# Antibody replacements at the basic face of a plasmid stabilization protein

The target was a bacterial plasmid stabilization protein, or possibly one domain of it. Its site spanned several strands and the adjoining loops and helical segments, a surface rich in arginine and lysine with a few exposed hydrophobic side chains. The binder was an antibody Fv. All structures and binding outcomes here were predicted computationally, and none was measured in an assay.

Target sequence: MTYQLQFTDIALANLKKYPVKDQSLILGKTEQLADQPLQKSNVKRLVDFDVSYRLRAGNYRIFFERDDTLKIIDIIDILPRDRAYQRNR

Starting Fv: VH: QVQLQQSGAELVKPGASVKLSCTPSGFTYTDNLIQWVKQRPEQGLEWIGRIDLDDGDTKYDPKFQGKATITADTSSNTAYLQLSSLTSEDTAVYYCASEDSDIDLLEVLAYWGQGTTVTVSS VL: DIEMTQSPSSLGVSVGEKVTMSCKSSQNLFYSSLNKNLLAWYQQKPGQSPKLLIYWASTRYSGVPDRFTGTGSGTDFTLTISSVKAEDLAVYYCQQALDAPLTFGAGTKLELK

Here is the predicted structure of the unmutated complex.
């Protein structure tokens, strides 16, 4: 069952800063998540955060919400795992 | 019920190599960063490096470049630590460790293997 | 590399005493994008693997007794045991999880007087 995939303005702005190869990886993983929204692969919960879930895609964490009533995957933010190399974060 | 099962103790000669294994188990263990940590007798903890079991990506402490090689077999969900050109300084307990299987702890280490003792004797 | 400095190196205590130990990092451990201090505390008893006590500076891991309290932010962190039990005799390590290489303090050994 496919959910509707959407991105916040912050997630899109950050995505555009990453190398094109990484953008393709991230977009592919988010599309796979929207196609199989209940899958557990590389998905973990976030407790004590404003966002409920994290999807890992290579060297990136993709923070998302899932609405099972409206069938939406909402991509909240996309951040690199290794903070030492991230100037803007 | 998540466990990190490590291979058995090793008694080896100087100059040899050894390959240690770490196999996560449990159905909730789906996010596969495996970290390797060294502890010499009566000493503190030293991070060696980590591997992402999904794509084989590694990162090492520069102190262990050339000494340690971290690999994985994704079909068996097993990580390996190979130590080369062994000396007495390599006598230690070697742990594998990982995050919680369900919650992203941002690289805090919730699960620890039982440790593998490597003894290098002349 | 982020250096982690623990003090004291050892403490002699009696059962029931309150103990405090310090961990300082050479860099700020606050990760602003996630609003968390990426600092953990571990307990290691003789012959055993380390056990996670506290993550993100102040959150107790599941199953950890409430006598263990983590406080602090930025570069200065404290682990407090409100009333020491005999089973708490161990070495305590802090660890930063902000950046590779992941680094540990040298440990604080808690010994019974």
């Amino acid at each position: 069952m496919t959910y509707q995939l959407q991105f916040t303005d912050i997630a899109l702005a950050n995505l555009k800063k990453y190398p094109v190869k990484d953008q393709s990886l991230i977009l592919g993983k988010t599309e796979q998540l929207a196609d199989q929204p209940l899958q557990k692969s590389n998905v973990k919960r976030l407790v004590d955060f404003d966002v409920s879930y994290r999807l890992r895609a290579g060297n990136y964490r993709i923070f998302f919400e899932r609405d099972d009533t409206l069938k939406i995957i909402d991509i909240i933010d996309i951040l690199p795992r290794d903070r030492a190399y991230q100037r803007n974060r | 019920q998540v466990q990190l099962q490590q291979s058995g103790a090793e008694l080896v000669k100087p100059g040899a190599s050894v390959k240690l294994s770490c196999t996560p188990s449990g159905f909730t263990y789906t996010d596969n960063l495996i970290q390797w940590v060294k502890q010499r007798p009566e000493q503190g903890l030293e991070w060696i490096g980590r591997i992402d079991l999904d794509d084989g990506d590694t990162k090492y402490d520069p102190k262990f470049q050339g000494k340690a090689t971290i690999t994985a077999d994704t079909s068996s969900n097993t990580a390996y630590l190979q130590l080369s050109s062994l000396t007495s300084e390599d006598t230690a307990v070697y742990y594998c460790a990982s995050e919680d299987s369900d919650i992203d702890l941002l690289e805090v280490l919730a699960y620890w293997g039982q440790g593998t003792t490597v003894t290098v004797s002349s | 590399d982020i250096e982690m400095t623990q003090s004291p190196s050892s403490l002699g205590v009696s059962v029931g005493e309150k103990v405090t130990m310090s961990c300082k990092s050479s860099q700020n451990l606050f990760y602003s994008s996630l609003n968390k201090n990426l600092l953990a505390w571990y307990q290691q008893k003789p012959g055993q693997s380390p056990k996670l006590l506290i993550y993100w500076a102040s959150t107790r891991y599941s199953g950890v007794p409430d006598r263990f309290t983590g406080t602090g932010s930025g570069t200065d962190f404290t682990l407090t045991i409100s009333s020491v039990k005999a089973e708490d005799l161990a070495v305590y390590y802090c660890q930063q999880a902000l950046d590779a290489p992941l680094t540990f303090g040298a440990g604080t050994k808690l010994e019974l007087k």

Numbering runs sequentially along each chain. Binder residues carry a VH or VL prefix, and unprefixed residues belong to the target.

In the starting model, acidic VH side chains met Lys44, Arg45, Arg54, Arg56, Arg61 and Arg81, while CDR-H3 made backbone hydrogen bonds with Arg45. Both chains covered a hydrophobic patch formed by Val47, Phe49 and Phe63, and CDR-L1 reached Arg83. This design was the first running best.

## 1. VH T30S + VH D31Y + VL Y31F

My read on VH T30S + VH D31Y + VL Y31F was a probable large loss in predicted affinity. The mutant could not be placed reliably on the target, so any explanation rested on the starting contacts.

In CDR-H1, VH Asp31 had formed salt bridges with Lys44, Arg54 and Arg56, which a neutral tyrosine cannot replace. That seemed the likeliest cost, although nothing isolated it. VH Thr30 had only grazed the target, and VL Phe31 kept the ring that had rested against Arg83, losing just the hydroxyl.

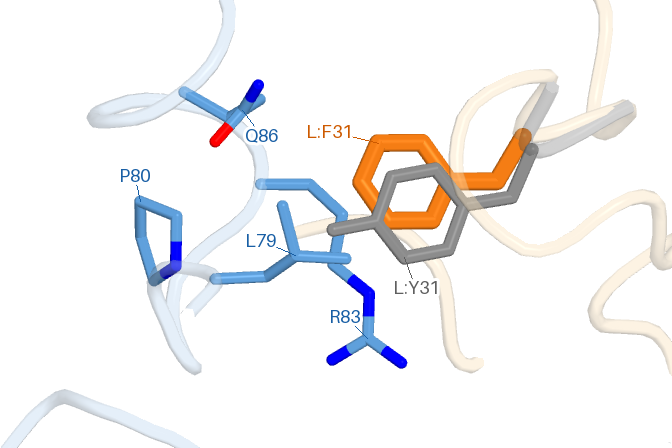
VL Y31F beside target Leu79, Pro80, Arg83 and Gln86, with the old side chain gray, the new one orange and target residues blue. Dashes in these pictures mark polar contacts in a single prediction; the text goes by what most predictions agree on, which may be fewer bonds.

## 2. VH E99K + VL Y31Q

With VH E99K + VL Y31Q, the complex was predicted to form far less readily, and no dependable binding mode emerged.

VH Glu99, in CDR-H3, had lain at the edge of contact with Lys44 and Arg61. Reversing its charge plausibly introduced repulsion, which can act without close contact. Glutamine at VL position 31 also removed the flat aromatic surface that suits an arginine such as Arg83.

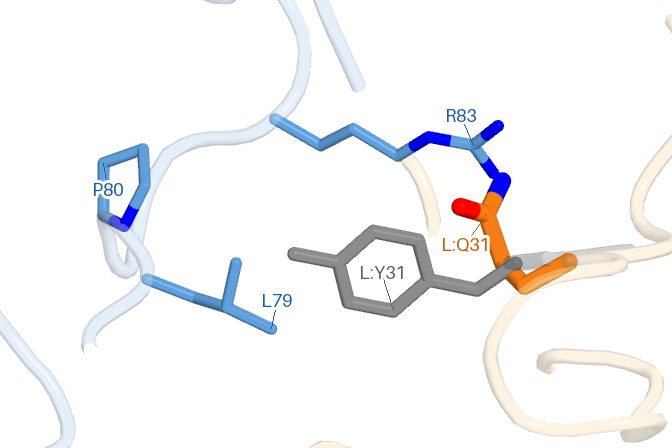
VL Y31Q laid onto the earlier pose, near target Leu79, Pro80 and Arg83.

## 3. VH R50A + VH I103L

Predicted binding with VH R50A + VH I103L worsened sharply, and the Fv had no well-defined position.

VH Arg50, in CDR-H2, had sat close to the like-charged Arg81, so removing it might have brought relief. However, alanine also leaves a gap where a long side chain may have supported neighboring loops. VH Ile103 had leaned on Val47, and leucine, although equally hydrophobic, branches differently. The contacts did not clearly explain so large a loss.

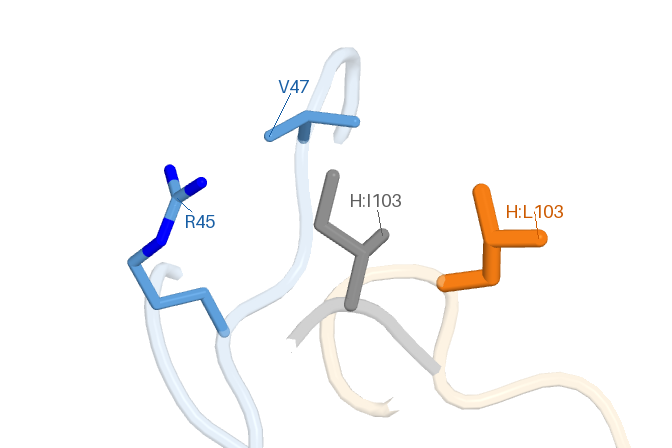
VH I103L laid onto the earlier pose, beside target Arg45 and Val47.

## 4. VH T30Q + VH D31Q

As a result of VH T30Q + VH D31Q, predicted affinity was lost, and the mutant's placement was uncertain.

Glutamine can hydrogen-bond, but it lacks the charge with which VH Asp31 had engaged Lys44, Arg54 and Arg56. As with mutant 1, this suggested that the basic cluster favored a carboxylate. The longer side chain at VH position 30, near Lys40, Asn42 and Val43, may also have contributed.

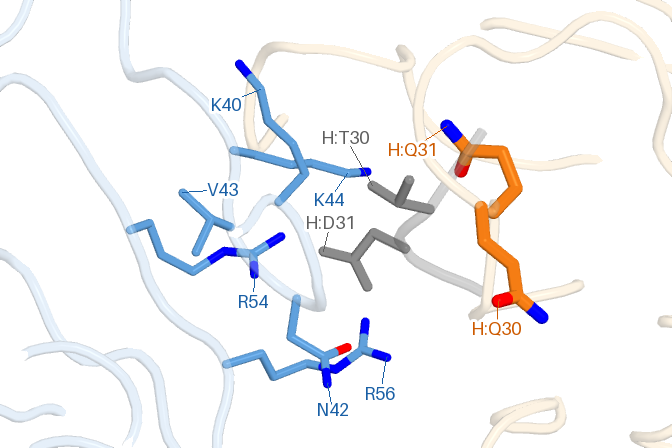
VH T30Q + VH D31Q laid onto the earlier pose, near target Lys40, Asn42, Val43, Lys44, Arg54 and Arg56.

## 5. VH K59F + VH L106Y + VL Y31Q

Once the binder acquired VH K59F + VH L106Y + VL Y31Q, the modelled complex was much less stable, with no trustworthy arrangement of the partners.

Each replacement disturbed an existing contact. VH Lys59 had paired with Asp82, VL Tyr31 had lain against Arg83, and VH Leu106 in CDR-H3 had fitted against Phe49 and Arg61. A tyrosine may have been too bulky for that last space, but the effects could not be separated.

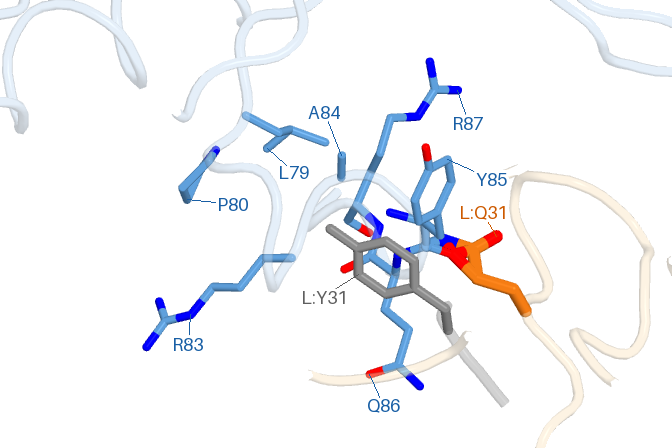
VL Y31Q with target Leu79, Pro80 and the stretch from Arg83 to Arg87.

## 6. VH D54S + VH D102S + VH L106I

I read VH D54S + VH D102S + VH L106I as a probable steep drop in predicted affinity. The model settled on no convincing pose.

The serines took negative charge away from a positive surface. VH Asp54 had been only marginally near Asn42 and Arg56, but VH Asp102 had held Arg45 through both backbone and side chain. Isoleucine at VH position 106 preserved hydrophobicity while moving the branch toward the backbone, perhaps spoiling the fit against Phe49.

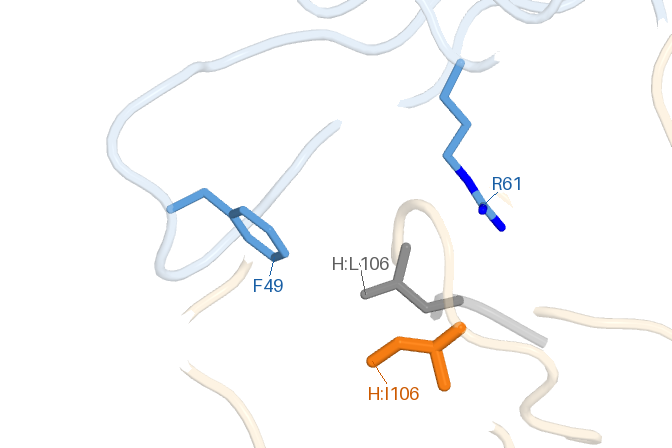
VH L106I laid onto the earlier pose, beside target Phe49 and Arg61.

## 7. VH L106D + VL Y55A + VL W56I

With VH L106D + VL Y55A + VL W56I, the complex was expected to form much less readily, and its geometry was unresolved.

An aspartate at VH position 106 might have paired with Arg61, but it would also have put a charge against Phe49. That ring had also contacted VL Trp56 in CDR-L2, so much of its nonpolar cover was probably lost. The framework residue VL Tyr55 had made no persistent target contact, and any effect there was presumably indirect.

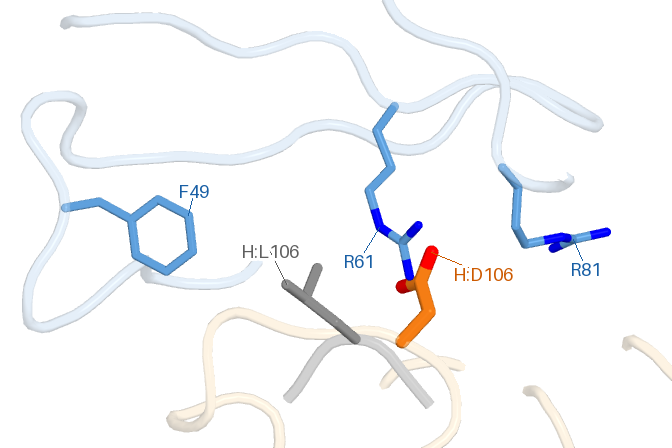
VH L106D laid onto the earlier pose, among target Phe49, Arg61 and Arg81.

## 8. VH D31I + VH I103V + VL W56I

Computed binding with VH D31I + VH I103V + VL W56I deteriorated greatly, leaving no credible docked structure.

Isoleucine offered no charge to the basic cluster that VH Asp31 had engaged. The other replacements shrank the side chains touching Val47 and Phe49. I suspected that both the electrostatic and hydrophobic parts of the interface had suffered.

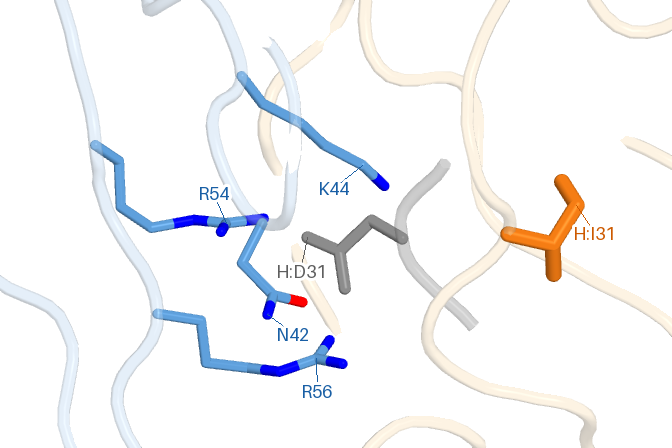
VH D31I laid onto the earlier pose, facing target Asn42, Lys44, Arg54 and Arg56.

## 9. VH R50S + VH L106F + VL L34K

VH R50S + VH L106F + VL L34K cost a great deal of predicted affinity, and the Fv again could not be positioned with confidence.

VL Leu34, in CDR-L1, had nestled against Phe49 and Phe63, where a lysine's charge could be costly to bury. Every substitute for VH Leu106, now including phenylalanine, had accompanied a large loss, hinting that leucine's shape mattered, though it was never changed alone. Removing VH Arg50 once more brought no visible rescue.

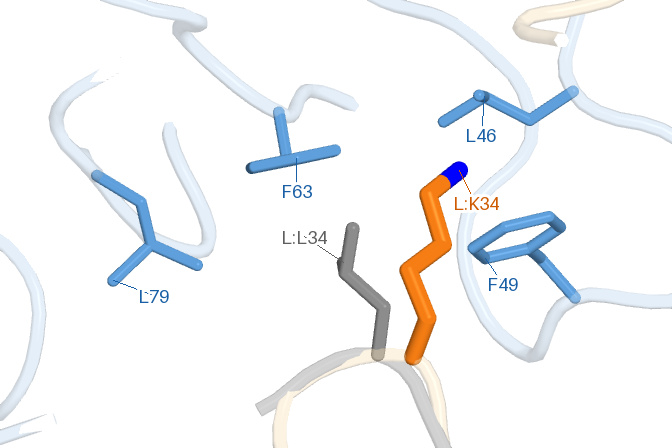
VL L34K laid onto the earlier pose, near target Leu46, Phe49, Phe63 and Leu79.

## 10. VH S101G + VL Y31D

After the binder acquired VH S101G + VL Y31D, the complex was predicted to be less stable.

Here the new contacts could be examined. VH Gly101 brushed Lys44 just as the serine had, although glycine may have loosened CDR-H3. VL Asp31 gave up the tyrosine's contact with Arg83 and only skimmed Gln86, forming no salt bridge. An acid near an arginine was apparently no substitute for the tyrosine.

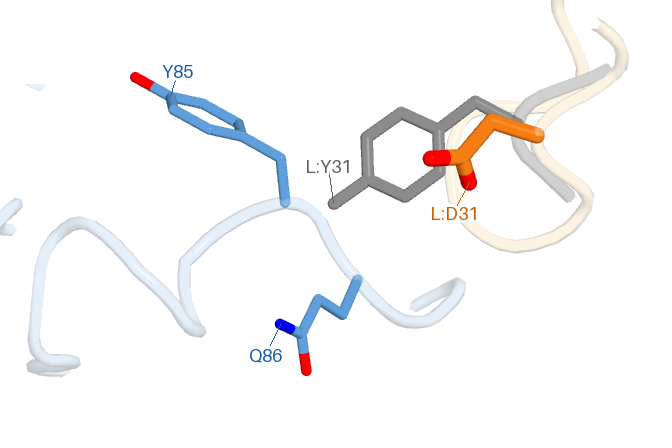
VL Y31D near target Tyr85 and Gln86, with the old binder laid onto the new pose.

## 11. VH T30S + VH I103D

My reading of VH T30S + VH I103D was a probable loss in predicted affinity.

VH Ser30 remained peripheral, lightly touching the stretch from Lys40 to Val43. VH Asp103 made a hydrogen bond to Lys44 involving the backbone, but the hydrophobic contact with Val47 disappeared. The Fv shifted, breaking the salt bridges from VH Asp57 to Arg81 and from VH Lys59 to Asp82. Although VH Arg50 moved clear of Arg81, that relief seemed insufficient. Leucine, valine and aspartate had now all appeared in losing mutants in place of VH Ile103.

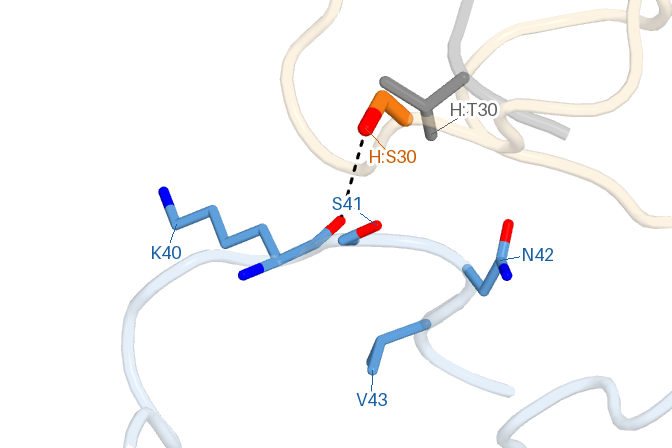
VH T30S alongside target Lys40, Ser41, Asn42 and Val43.

## 12. VH D102N + VL Y55S + VL L98G

With VH D102N + VL Y55S + VL L98G, the modelled complex formed far less readily, and no reliable pose was found.

Asparagine kept the size of VH Asp102 but, like the earlier serine, removed its charge near Arg45. VL Leu98, in CDR-L3, had barely reached Arg83, and VL Tyr55 had no lasting contact. Trimming those side chains may have unsettled the loops. The starting design remained the running best.

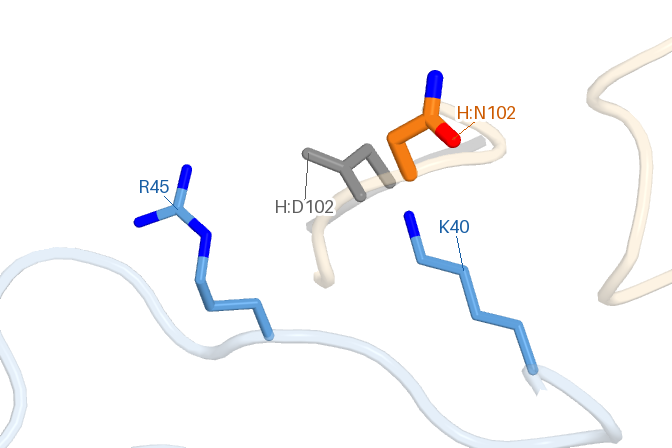
VH D102N with target Lys40 and Arg45.

## 13. VH D100Y + VH D102E + VL S33K

Predicted binding with VH D100Y + VH D102E + VL S33K improved, and this mutant became the running best.

VL Ser33 had scarcely touched Leu79 and Arg89. The lysine laid its long aliphatic chain against Phe49, Phe63 and Leu79 and ended in a salt bridge with Asp77. Unlike the lysine tried at VL position 34, it left VL Leu34 in place.

VH Tyr100 lost the aspartate's backbone-mediated hydrogen bond to Lys44. VH Glu102 kept the backbone pairing with Arg45 but not the salt bridge, so that bridge was evidently dispensable here, even if nearby negative charge may still have helped.

The pose also shifted. VH Leu33 met Arg56, and VH Asp52 and VH Asp54 hydrogen-bonded to Asn42 and Ser41, respectively. Arg81 lost its bridge to VH Asp57 but escaped VH Arg50. VL Lys33 offered an attractive explanation, yet the gain belonged to the combination.

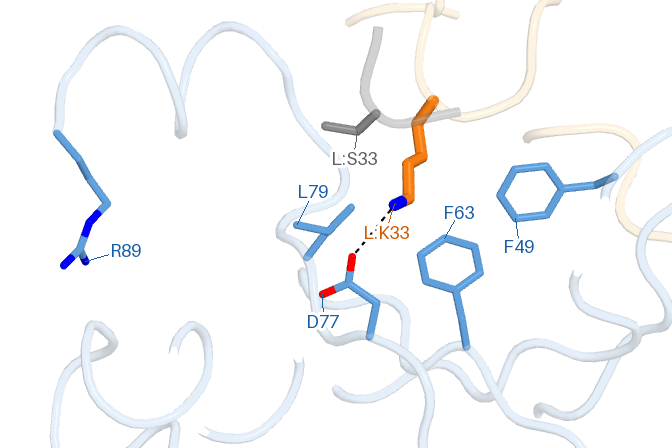
VL S33K among target Phe49, Phe63, Asp77, Leu79 and Arg89.

## 14. VH Y29F + VH D55P + VL K36R

As a result of VH Y29F + VH D55P + VL K36R, predicted affinity fell below that of mutant 13, which stayed the running best.

VH Pro55 traded the aspartate's salt bridge with Lys29 for contact with Leu25 and Gly58. VL Arg36 hydrogen-bonded to the Val47 backbone and abandoned the lysine's bridge to Asp48, despite carrying the same charge. Neither residue at VH position 29 touched the target consistently.

Elsewhere, VH Asn32 gained a hydrogen bond to Lys44 and VH Leu106 met Arg61. However, VH Thr30 lost its hold on Lys40 and Asn42, VH Asp52 released Asn42, and VH Arg50 again approached Arg81. The lost ion pairs and renewed repulsion plausibly outweighed the gains.

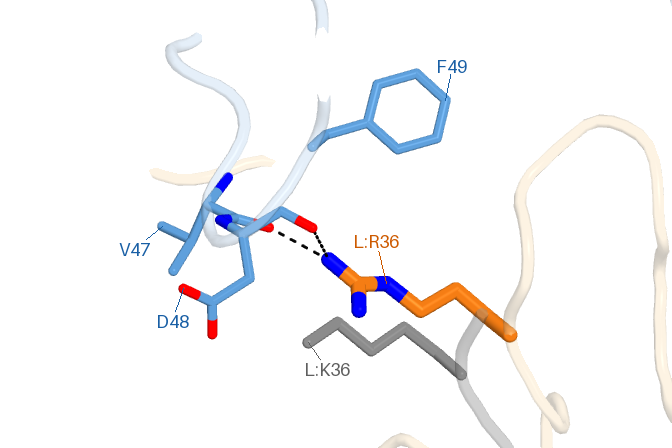
VL K36R beside target Val47, Asp48 and Phe49.

## 15. VH D57N + VL L98V

When the running best acquired VH D57N + VL L98V, the complex was predicted to be far more stable, and this mutant took its place.

VH Asp57 had already lost Arg81 and only grazed Gly58, so its charge was probably expendable. The neutral asparagine settled against that glycine. VL Val98 retained the leucine's backbone hydrogen bond to Arg81 and its contact with Arg83, and added a backbone-to-backbone bond with Arg83.

CDR-L1 closed in too. VL Phe30 made a backbone hydrogen bond to Arg83, while VL Tyr31 lay against that arginine and hydrogen-bonded to Gln86. The smaller valine may have allowed this approach, although neither replacement was tested alone. The predicted gain came despite VH Thr30 releasing Lys40 and Asn42, and VH Asp31 losing its bridge to Arg56.

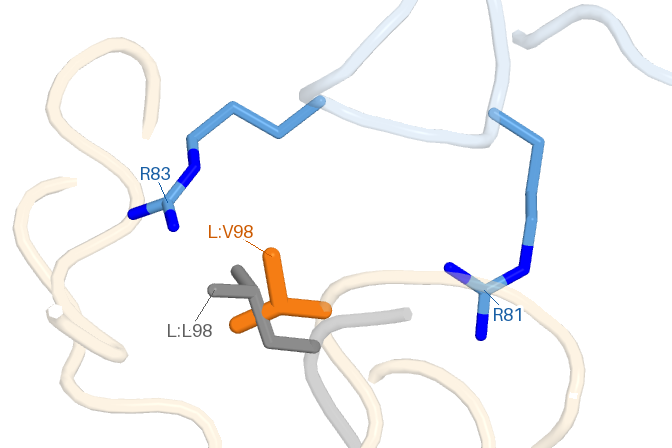
VL L98V beside target Arg81 and Arg83.

## The resulting design

Mutant 15 was the overall best, carrying VH D57N + VH D100Y + VH D102E + VL S33K + VL L98V. Its predicted binding was far better than the starting design's, and its interface was modelled with confidence.

Final Fv: VH: QVQLQQSGAELVKPGASVKLSCTPSGFTYTDNLIQWVKQRPEQGLEWIGRIDLDDGNTKYDPKFQGKATITADTSSNTAYLQLSSLTSEDTAVYYCASEYSEIDLLEVLAYWGQGTTVTVSS VL: DIEMTQSPSSLGVSVGEKVTMSCKSSQNLFYSKLNKNLLAWYQQKPGQSPKLLIYWASTRYSGVPDRFTGTGSGTDFTLTISSVKAEDLAVYYCQQAVDAPLTFGAGTKLELK

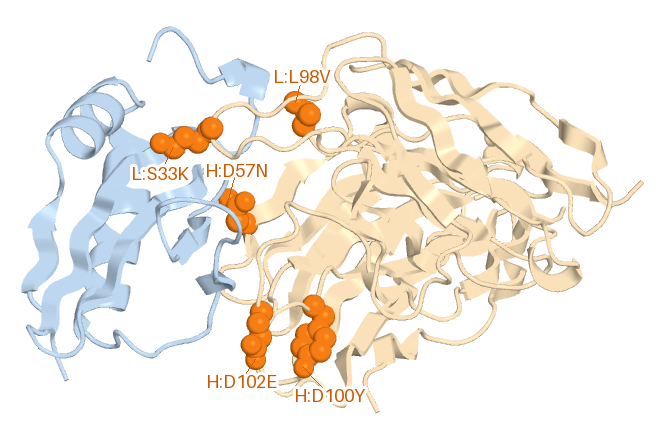
The whole final complex, with the target pale blue, the binder pale orange and side chains that differ from the start as orange spheres.

## What this target wants from a binder

The predictions favored carboxylates facing the basic residues. In the final model, VH Asp31 and VH Glu99 met Lys44, VH Asp104 met Arg54 and Arg61, VH Asp52 met Arg56, and VH Glu107 met Arg81. VH Asp54 and VH Asp55 engaged Lys29, while VL Lys36 supplied the opposite charge for Asp48.

The nonpolar patch favored well-fitted hydrophobic partners: VH Ile103 and VL Trp56 for Val47, VL Leu34 for Phe49 and Phe63, and the long chain of VL Lys33 for Leu79, though its Asp77 bridge did not persist. Backbone hydrogen bonds anchored VH Glu102 and VH Asp104 to Arg45, and CDR-L3 to the stretch from Arg81 to Ala84. There, the compact VL Val98 and aromatic VL Tyr31 suited Arg83.

The predictions argued against neutralizing VH Asp31, reversing the charge of VH Glu99, or placing acids at VH position 103 or VL position 31. They also gave no support to replacing VH Leu106 or shortening VH Arg50, which ultimately hydrogen-bonded to Asn59. Because every mutant combined replacements, these remained inferred preferences, but together they favored charges with a specific partner, a covered hydrophobic patch and close backbone pairing.